# Designing a minibinder for the strand edge of a DUF4258 protein

An exposed beta strand is a demanding thing to bind. Its backbone amides and carbonyls can already hydrogen-bond with water, so a partner must replace that water with well-aligned groups of its own while fitting the side chains nearby. On this target, a bacterial DUF4258 domain-containing protein, those neighbours mix greasy patches with charges of both signs.

Target sequence: MTFELTKHAREVLDERQIPIEWVERTMISPELRLPDPDDPDIERRFLRIPEFEGRVLRVAVNNKVVPELVISVFFDRNMRNKL

Starting minibinder: QKDEDSTVWIVAYFPNELFYVTYNLKTGELTGKSKNGKSLKDLSKSHRKEFERKFKRVIKEVKKRQ

Backbone model:
Amino acid sequence: MTFELTKHAREVLDERQIPIEWVERTMISPELRLPDPDDPDIERRFLRIPEFEGRVLRVAVNNKVVPELVISVFFDRNMRNKL
Amino acid sequence: QKDEDSTVWIVAYFPNELFYVTYNLKTGELTGKSKNGKSLKDLSKSHRKEFERKFKRVIKEVKKRQ
Repeated sequence: MTFELTKHAREVLDERQIPIEWVERTMISPELRLPDPDDPDIERRFLRIPEFEGRVLRVAVNNKVVPELVISVFFDRNMRNKL
Repeated sequence: QKDEDSTVWIVAYFPNELFYVTYNLKTGELTGKSKNGKSLKDLSKSHRKEFERKFKRVIKEVKKRQ
């Protein structure tokens, strides 16, 4: 698996101390994939992170470019019970 | 400052572990480390050659988006 991070995504990972392997895991084996409602080139991928209290990591990715481009990353509280 | 604006961050699984790779579009400088502390410089000669070949294709695609 190969993907790129925007500067914004890179900064969020550093600021929030999110391990890159959680992002990679979410990119490879998401529990849920949803289209972004506003941008047809963006897909949201979700994965529960057992090491972090089962919180749900959301990765927004442009899957219309190669390598796929990670636009944003954060923990989505609204999805915690919907996976 | 300007070098940071030319930096691309790539995550690549190769050959059997995850590398976080930084590439400077202006200088061509390429560095990368795995979570286990292994550097791209620590790869075998054959793995380094294979990585560079695959990575050239990745960078070609990234440049098209610029």

All structures and binding outcomes here are computational estimates, and none has been measured.

The binder's first strand pairs with the target's, with backbone hydrogen bonds from binder Trp9, Val11 and Tyr13 to target Leu5, Phe3 and Met1. Its second strand faces the target's helices, and its second helix reaches the target's Val65 to Pro67 loop. Each round mutates the parent, meaning the best binder so far, and is compared with it.

## Round 1: isoleucine 10 to leucine

Problem: Does it matter where this first-strand side chain branches?

Solution: With leucine, predicted affinity is about the same. Either isomer rests against target Glu4. Elsewhere, binder Glu4 gains contact with target Lys7, while binder Tyr20 loses its packing and hydrogen bond with target Arg10. The parent stays.

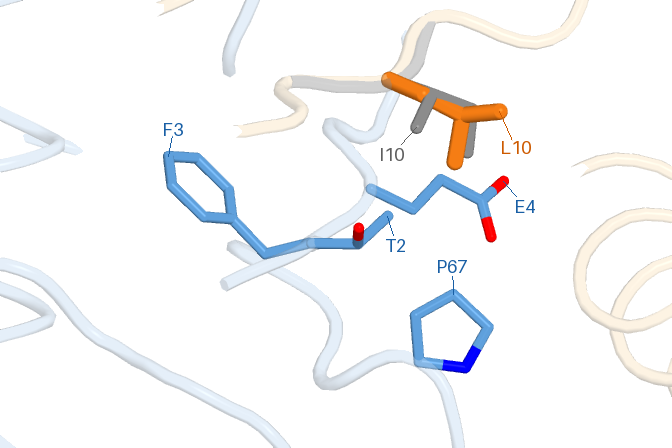
Isoleucine 10 (gray, old) to leucine (orange, new), with target Thr2, Phe3, Glu4 and Pro67 in blue. Dashes in these pictures mark polar contacts in a single prediction; the text follows the consensus of the predictions, so the two can differ.

## Round 2: tyrosine 20 to glutamine, valine 58 to alanine

Problem: What do smaller side chains on the second strand and second helix do?

Solution: Predicted affinity falls sharply, and the pair is dropped. In the parent, Tyr20 lies against target Leu5 and Arg10, hydrogen-bonding to the latter, and Val58 meets target Thr2 and Pro67. Lost nonpolar surface is a plausible cause, but the variant cannot be placed reliably.

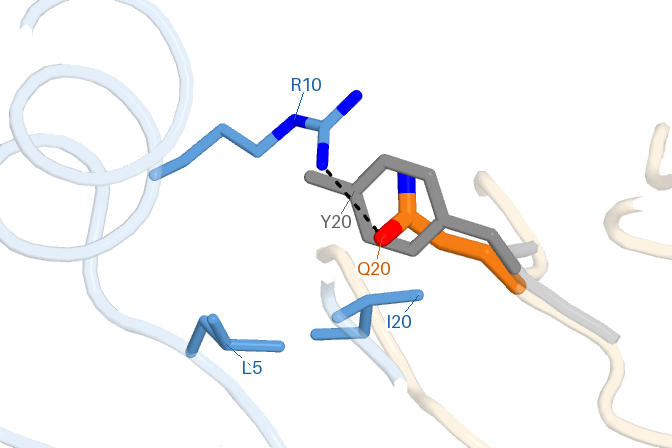
Tyrosine 20 to glutamine, with target Leu5, Arg10 and Ile20.

## Round 3: isoleucine 10 to threonine, glutamate 61 to aspartate

Problem: How does a more polar strand residue fare alongside a shorter acid in the helix?

Solution: Together they bring a large fall in predicted affinity and are discarded. The parent's Ile10 touches target Glu4, and its Glu61 touches target Val66. Both replacements offer less hydrocarbon, although without a dependable complex neither can be singled out.

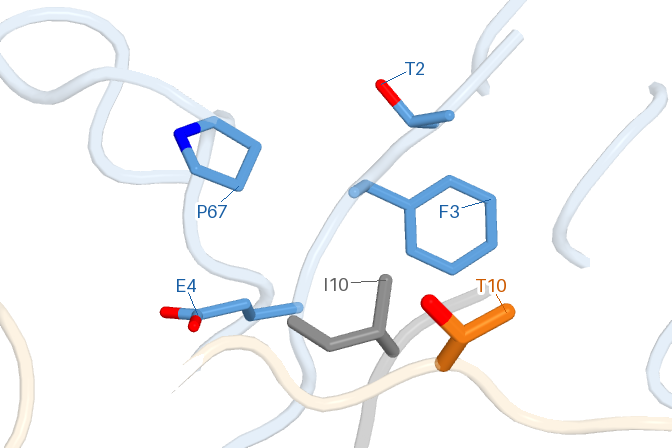
Isoleucine 10 to threonine, near target Thr2, Phe3, Glu4 and Pro67.

## Round 4: tryptophan 9 to lysine, arginine 65 to isoleucine

Problem: What if the strand gains a positive charge and the helix loses one?

Solution: Predicted affinity falls steeply, so the parent stands. Its Trp9 spreads across target Leu5, Lys7 and Arg10, where a lysine could be repelled. Its Arg65 forms a salt bridge with target Glu4, which isoleucine cannot make. The variant's own contacts are uncertain.

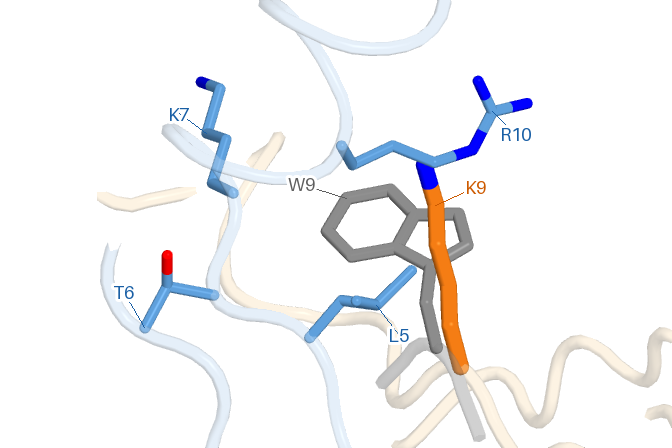
Tryptophan 9 to lysine, laid onto the parent's pose beside target Leu5, Lys7 and Arg10.

## Round 5: arginine 65 to asparagine

Problem: Can a neutral amide replace arginine at the helix's end?

Solution: Asparagine alone makes predicted affinity fall sharply, and it is rejected. Besides its salt bridge, binder Arg65 leans on target Val65 and hydrogen-bonds to the backbone of target Pro67. No trustworthy arrangement emerges for asparagine, which probably lacks the reach and charge for these jobs.

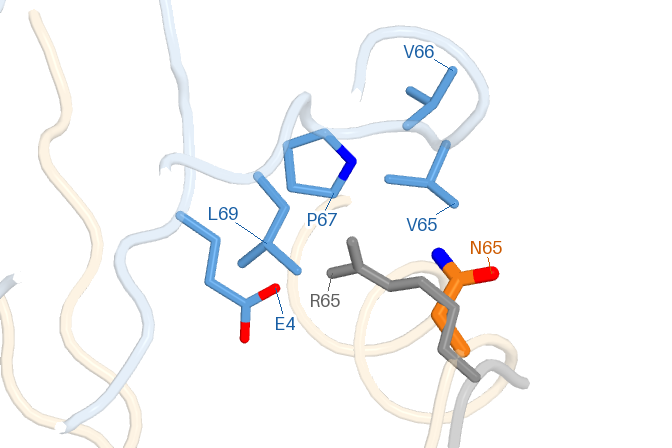
Arginine 65 to asparagine, with target Glu4, Val65, Val66 and Pro67.

## Round 6: tryptophan 9 to glutamate, isoleucine 10 to histidine

Problem: What comes of adjacent polar residues on the first strand?

Solution: Predicted affinity falls far below the parent's, and neither mutation is kept. Glutamate might seem suited to target Lys7 and Arg10, but it removes the broad ring that lay against them. Histidine also changes the surface facing target Glu4. The model is too uncertain to apportion blame.

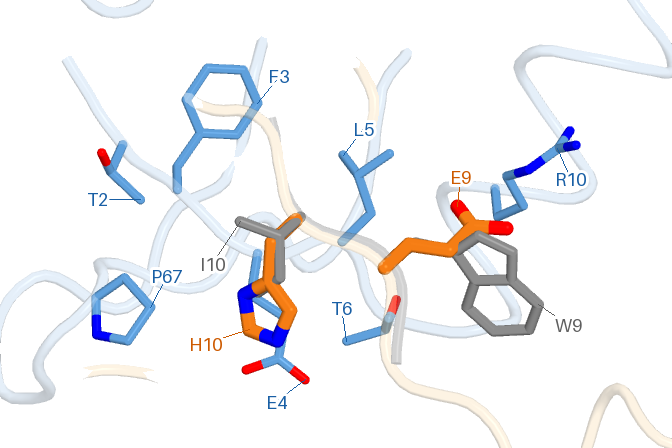
Tryptophan 9 to glutamate and isoleucine 10 to histidine, overlaid on the parent's pose near target Glu4, Leu5 and Arg10.

## Round 7: lysine 35 to arginine, glutamate 61 to phenylalanine

Problem: How do a different base in a loop and a ring on the helix combine?

Solution: The fall in predicted affinity is large, and the parent remains. Binder Lys35 normally touches target Glu21, while binder Glu61 meets target Val66. Arginine preserves charge, so phenylalanine is the bigger chemical change, but there is no reliable structure to show which is responsible.

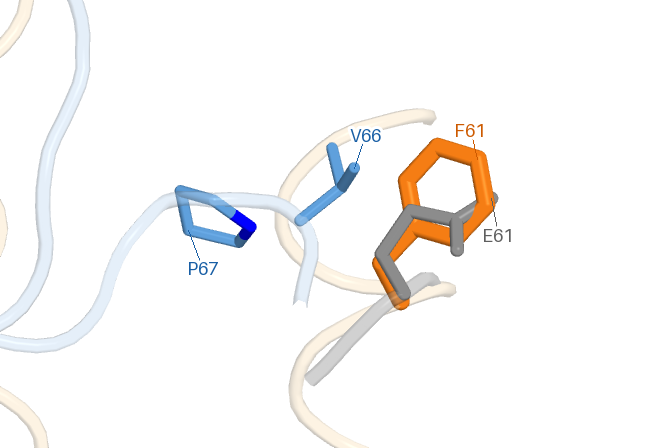
Glutamate 61 to phenylalanine, beside target Val66 and Pro67.

## Round 8: tyrosine 20 to leucine

Problem: What happens when a second-strand aromatic becomes aliphatic?

Solution: Predicted affinity rises sharply, and Leu20 enters the parent. Leucine still lies against target Arg10 but gives up the hydrogen bond to it and the contact with target Leu5. Binder Tyr13 also loses its backbone bond to target Met1.

These losses do not explain the gain. Perhaps a compact hydrocarbon fits the arginine's nonpolar stem better than tyrosine or glutamine does. An exposed hydrogen bond is often worth little, because water can supply one too.

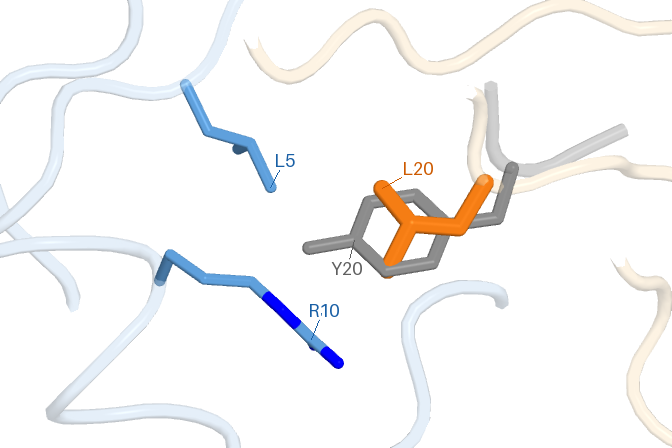
Tyrosine 20 to leucine, with target Leu5 and Arg10.

## Round 9: arginine 65 to valine

Problem: Does a small hydrophobic residue suit the end of the new parent's helix?

Solution: Predicted affinity falls heavily with valine, so arginine stays. The variant's placement is unresolved, but a valine side chain can neither pair with target Glu4 nor donate a hydrogen bond to target Pro67.

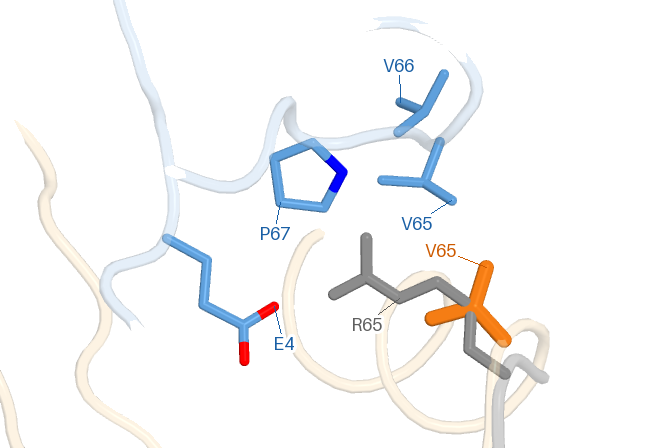
Arginine 65 to valine, superimposed on the parent's pose with target Glu4, Val65 and Pro67.

## Round 10: valine 58 to serine

Problem: What does a small hydroxyl side chain do in this helix?

Solution: Predicted affinity falls, and serine is set aside. It keeps valine's contact with target Pro67 but loses target Thr2. Binder Ile10 also leaves target Glu4, and binder Arg65 loses its hydrogen bond to Pro67, although binder Leu20 gains target Ile20. Valine's bulk may help seat the helix.

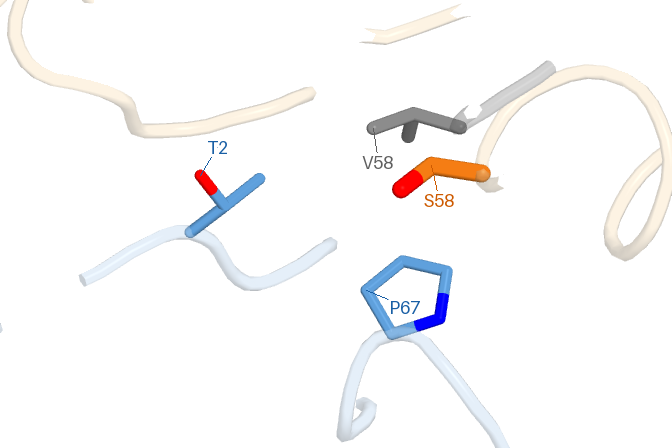
Valine 58 to serine, with target Thr2 and Pro67.

## Round 11: tryptophan 9 to glutamine, arginine 65 to aspartate

Problem: What follows from an amide on the strand and a charge reversal on the helix?

Solution: Predicted affinity falls a long way, and both are discarded. No credible complex is found. Aspartate would probably repel target Glu4, and glutamine is unlikely to cover target Leu5, Thr6, Lys7 and Arg10 as this parent's tryptophan does.

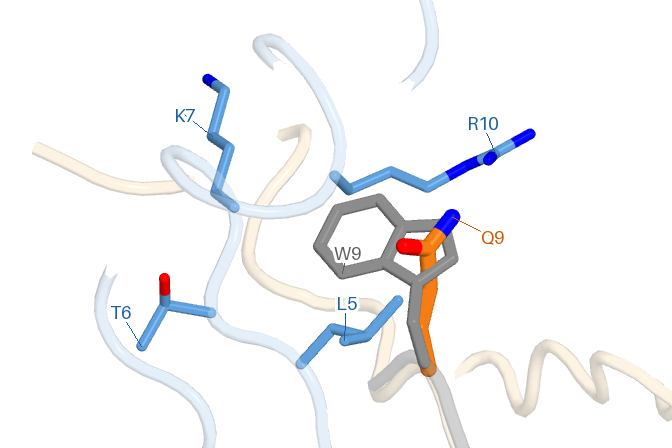
Tryptophan 9 to glutamine, laid onto the parent's pose by target Leu5, Thr6, Lys7 and Arg10.

## Round 12: valine 11 to leucine, leucine 18 to methionine

Problem: How do longer hydrophobic side chains on both strands perform?

Solution: Predicted affinity falls sharply, leaving the parent in place. Its Val11 nestles against target Phe3 and Leu5, and its Leu18 against target Ile20, Glu21 and Glu24. Extra length might push the paired backbones apart, though the variant's geometry is too doubtful to confirm this.

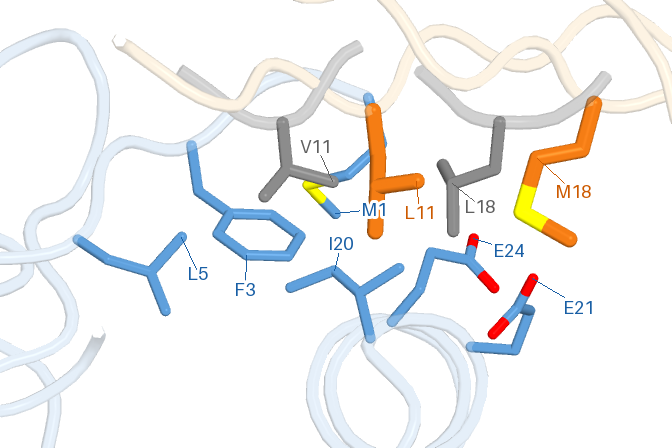
Valine 11 to leucine and leucine 18 to methionine, with target Phe3, Leu5, Ile20, Glu21 and Glu24.

## Round 13: isoleucine 10 to leucine, glutamate 61 to asparagine

Problem: What if leucine returns while the helix sheds a negative charge?

Solution: Predicted affinity holds roughly steady, and the parent is retained. Binder Leu10 preserves the contact with target Glu4. Binder Asn61, like the glutamate in this parent, only grazes target Val66 and Pro67, suggesting that the charge matters little.

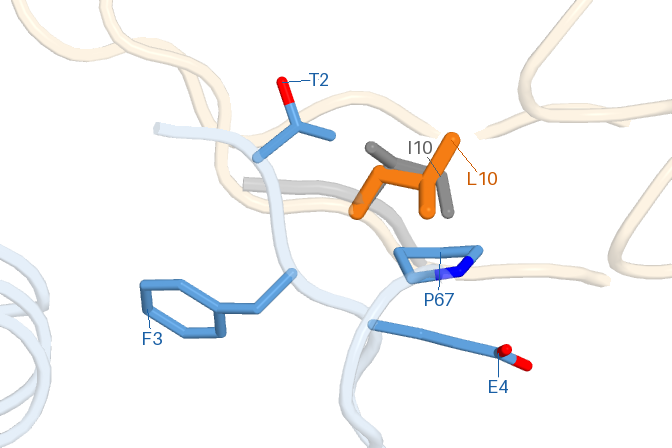
Isoleucine 10 to leucine, alongside target Thr2, Phe3, Glu4 and Pro67.

## Round 14: isoleucine 10 to asparagine, alanine 12 to asparagine

Problem: How does the first strand respond to a pair of amides?

Solution: A steep fall in predicted affinity rules out the pair. Binder Ile10 had rested on target Glu4, while Ala12 only brushed target Met1 and Thr2. The new contacts cannot be trusted, but asparagine generally favors strands poorly and may unsettle the pairing edge.

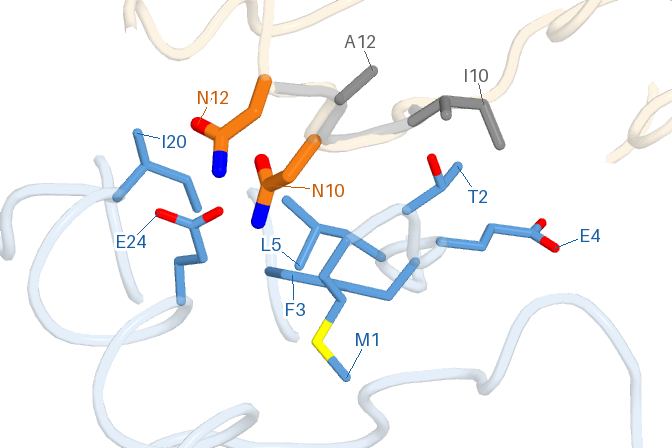
Isoleucine 10 and alanine 12 to asparagine, overlaid on the parent's pose along target Met1 to Leu5.

## Round 15: valine 11 to isoleucine

Problem: What does one more carbon do if the branching is preserved?

Solution: With isoleucine, predicted affinity falls, so valine stays. Binder Ile11 keeps the backbone bond to target Phe3 and the packing with Phe3 and Leu5, and also reaches target Ile20. The contacts do not account for the decline. Crowding is one possibility, consistent with round 12.

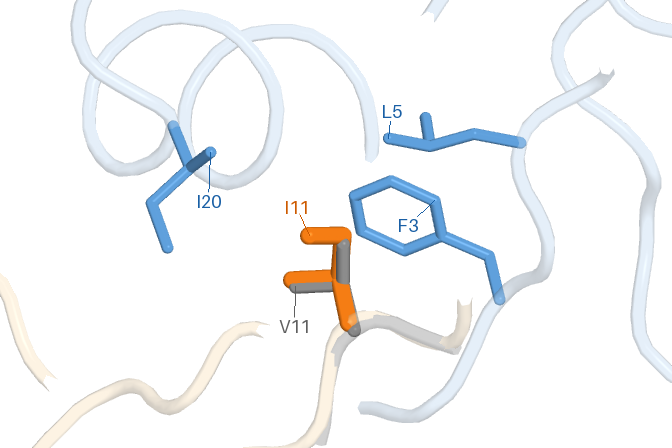
Valine 11 to isoleucine, with target Phe3, Leu5 and Ile20.

## Round 16: arginine 65 to tyrosine

Problem: Can a large aromatic hydrogen-bond donor stand in for arginine?

Solution: Predicted affinity falls greatly, and tyrosine is rejected. It yields no convincing bound structure. Size and a hydroxyl apparently cannot replace a flexible, positive side chain that reaches both target Glu4 and the backbone of target Pro67.

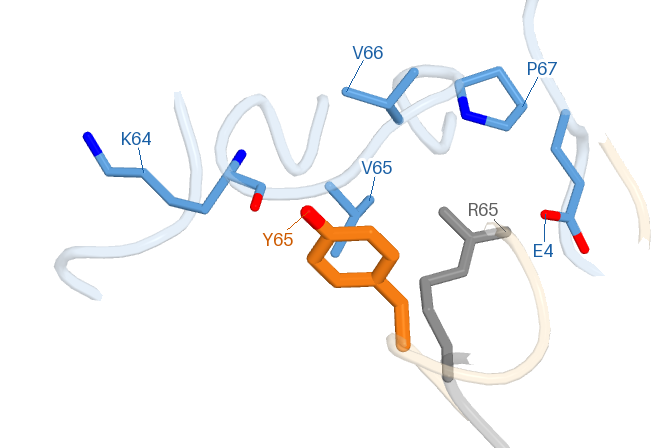
Arginine 65 to tyrosine, superimposed on the parent's pose near target Glu4 and Lys64 to Pro67.

## Round 17: glutamate 61 to lysine

Problem: Does reversing this helix charge make a difference?

Solution: Lysine leaves predicted affinity essentially unchanged and is not adopted. It settles against target Val66, which glutamate only skims, but the closer contact brings no evident benefit. This position seems to accept either charge.

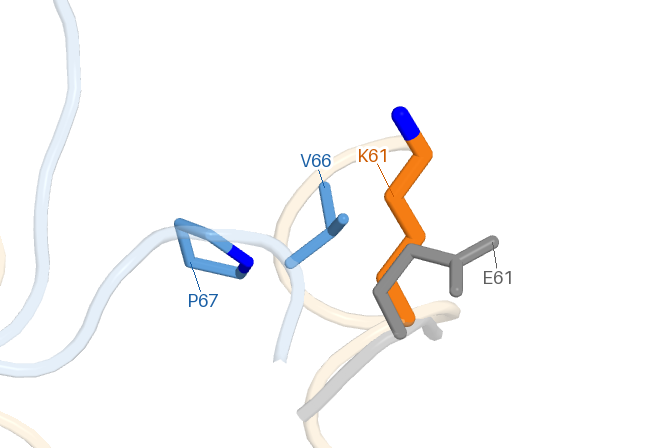
Glutamate 61 to lysine, beside target Val66 and Pro67.

## Round 18: tryptophan 9 to tyrosine, valine 62 to isoleucine

Problem: What comes of a smaller ring on the strand and a larger hydrophobic residue on the helix?

Solution: Predicted affinity rises, and both mutations are carried forward. Binder Tyr9 keeps the backbone bond to target Leu5 and lies along Lys7 and Arg10, though it no longer packs against Leu5 or Thr6. Binder Ile62 meets target Glu4 and Pro67, as valine did.

Elsewhere, binder Tyr13 regains its backbone bond to target Met1 and binder Glu61 closes on target Val66, while binder Val8 and Ile10 lose contact with target Glu4. The interface may have settled into a better fit, but neither mutation can be credited alone.

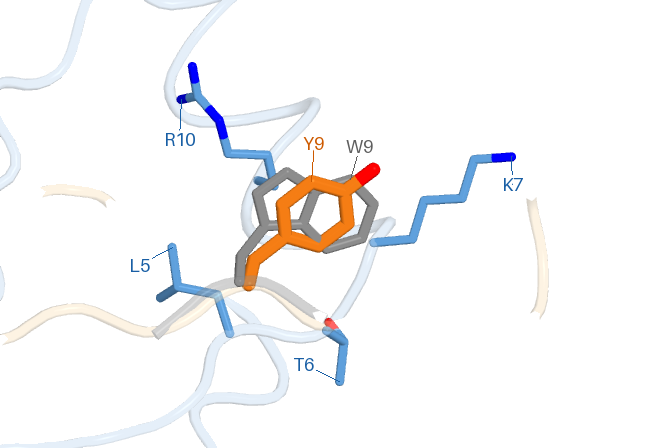
Tryptophan 9 to tyrosine, with target Leu5, Thr6, Lys7 and Arg10.

## Round 19: alanine 12 to isoleucine

Problem: How does a branched side chain compare with a methyl group on the first strand?

Solution: With isoleucine, predicted affinity rises, making this the new parent. Alanine scarcely reached target Met1 and Thr2, whereas Ile12 sits against Thr2. Isoleucine also favors strand conformations, so it may both add packing and steady the pairing edge.

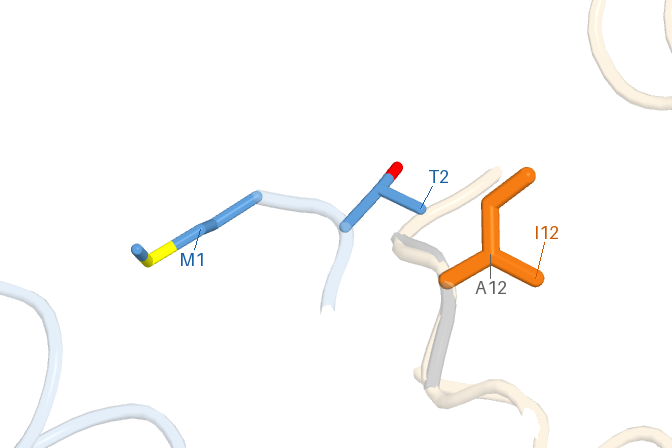
Alanine 12 to isoleucine, with target Met1 and Thr2.

## The resulting design

The best design overall is: QKDEDSTVYIVIYFPNELFLVTYNLKTGELTGKSKNGKSLKDLSKSHRKEFERKFKRVIKEIKKRQ

It carries tyrosine 20 to leucine, tryptophan 9 to tyrosine, valine 62 to isoleucine and alanine 12 to isoleucine. Its predicted affinity is far above the starting design's. The interface is modelled with confidence and includes a salt bridge from binder Glu4 to target Lys7.

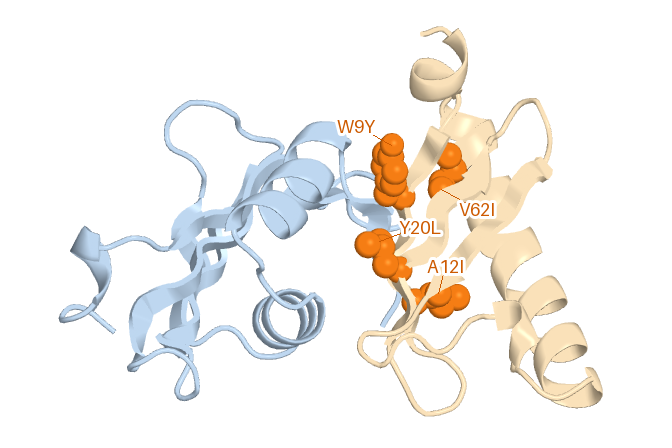
The final complex, with the target pale blue, the binder pale orange and side chains that differ from the start as orange spheres.

## What this target wants from a binder

The predictions favor a strand that pairs with target Leu5, Phe3 and Met1 through binder positions 9, 11 and 13. Along it, they prefer an aromatic at 9 against target Lys7 and Arg10, isoleucine or leucine at 10, valine at 11, and isoleucine at 12 beside target Thr2. On the second strand, leucines at 18 and 20 suit the target's helices.

On the binder's second helix, the clearest preference is Arg65, linking target Glu4 and the Pro67 backbone. Binder Val58 and Ile62 supply nonpolar packing around that proline, while position 61 accepts glutamate, asparagine or lysine.

The predictions argue against replacing binder Arg65, enlarging Val11 or shrinking Val58. They also discourage nonaromatic polar residues at 9 and polar ones at 10, although that evidence comes only from paired mutations.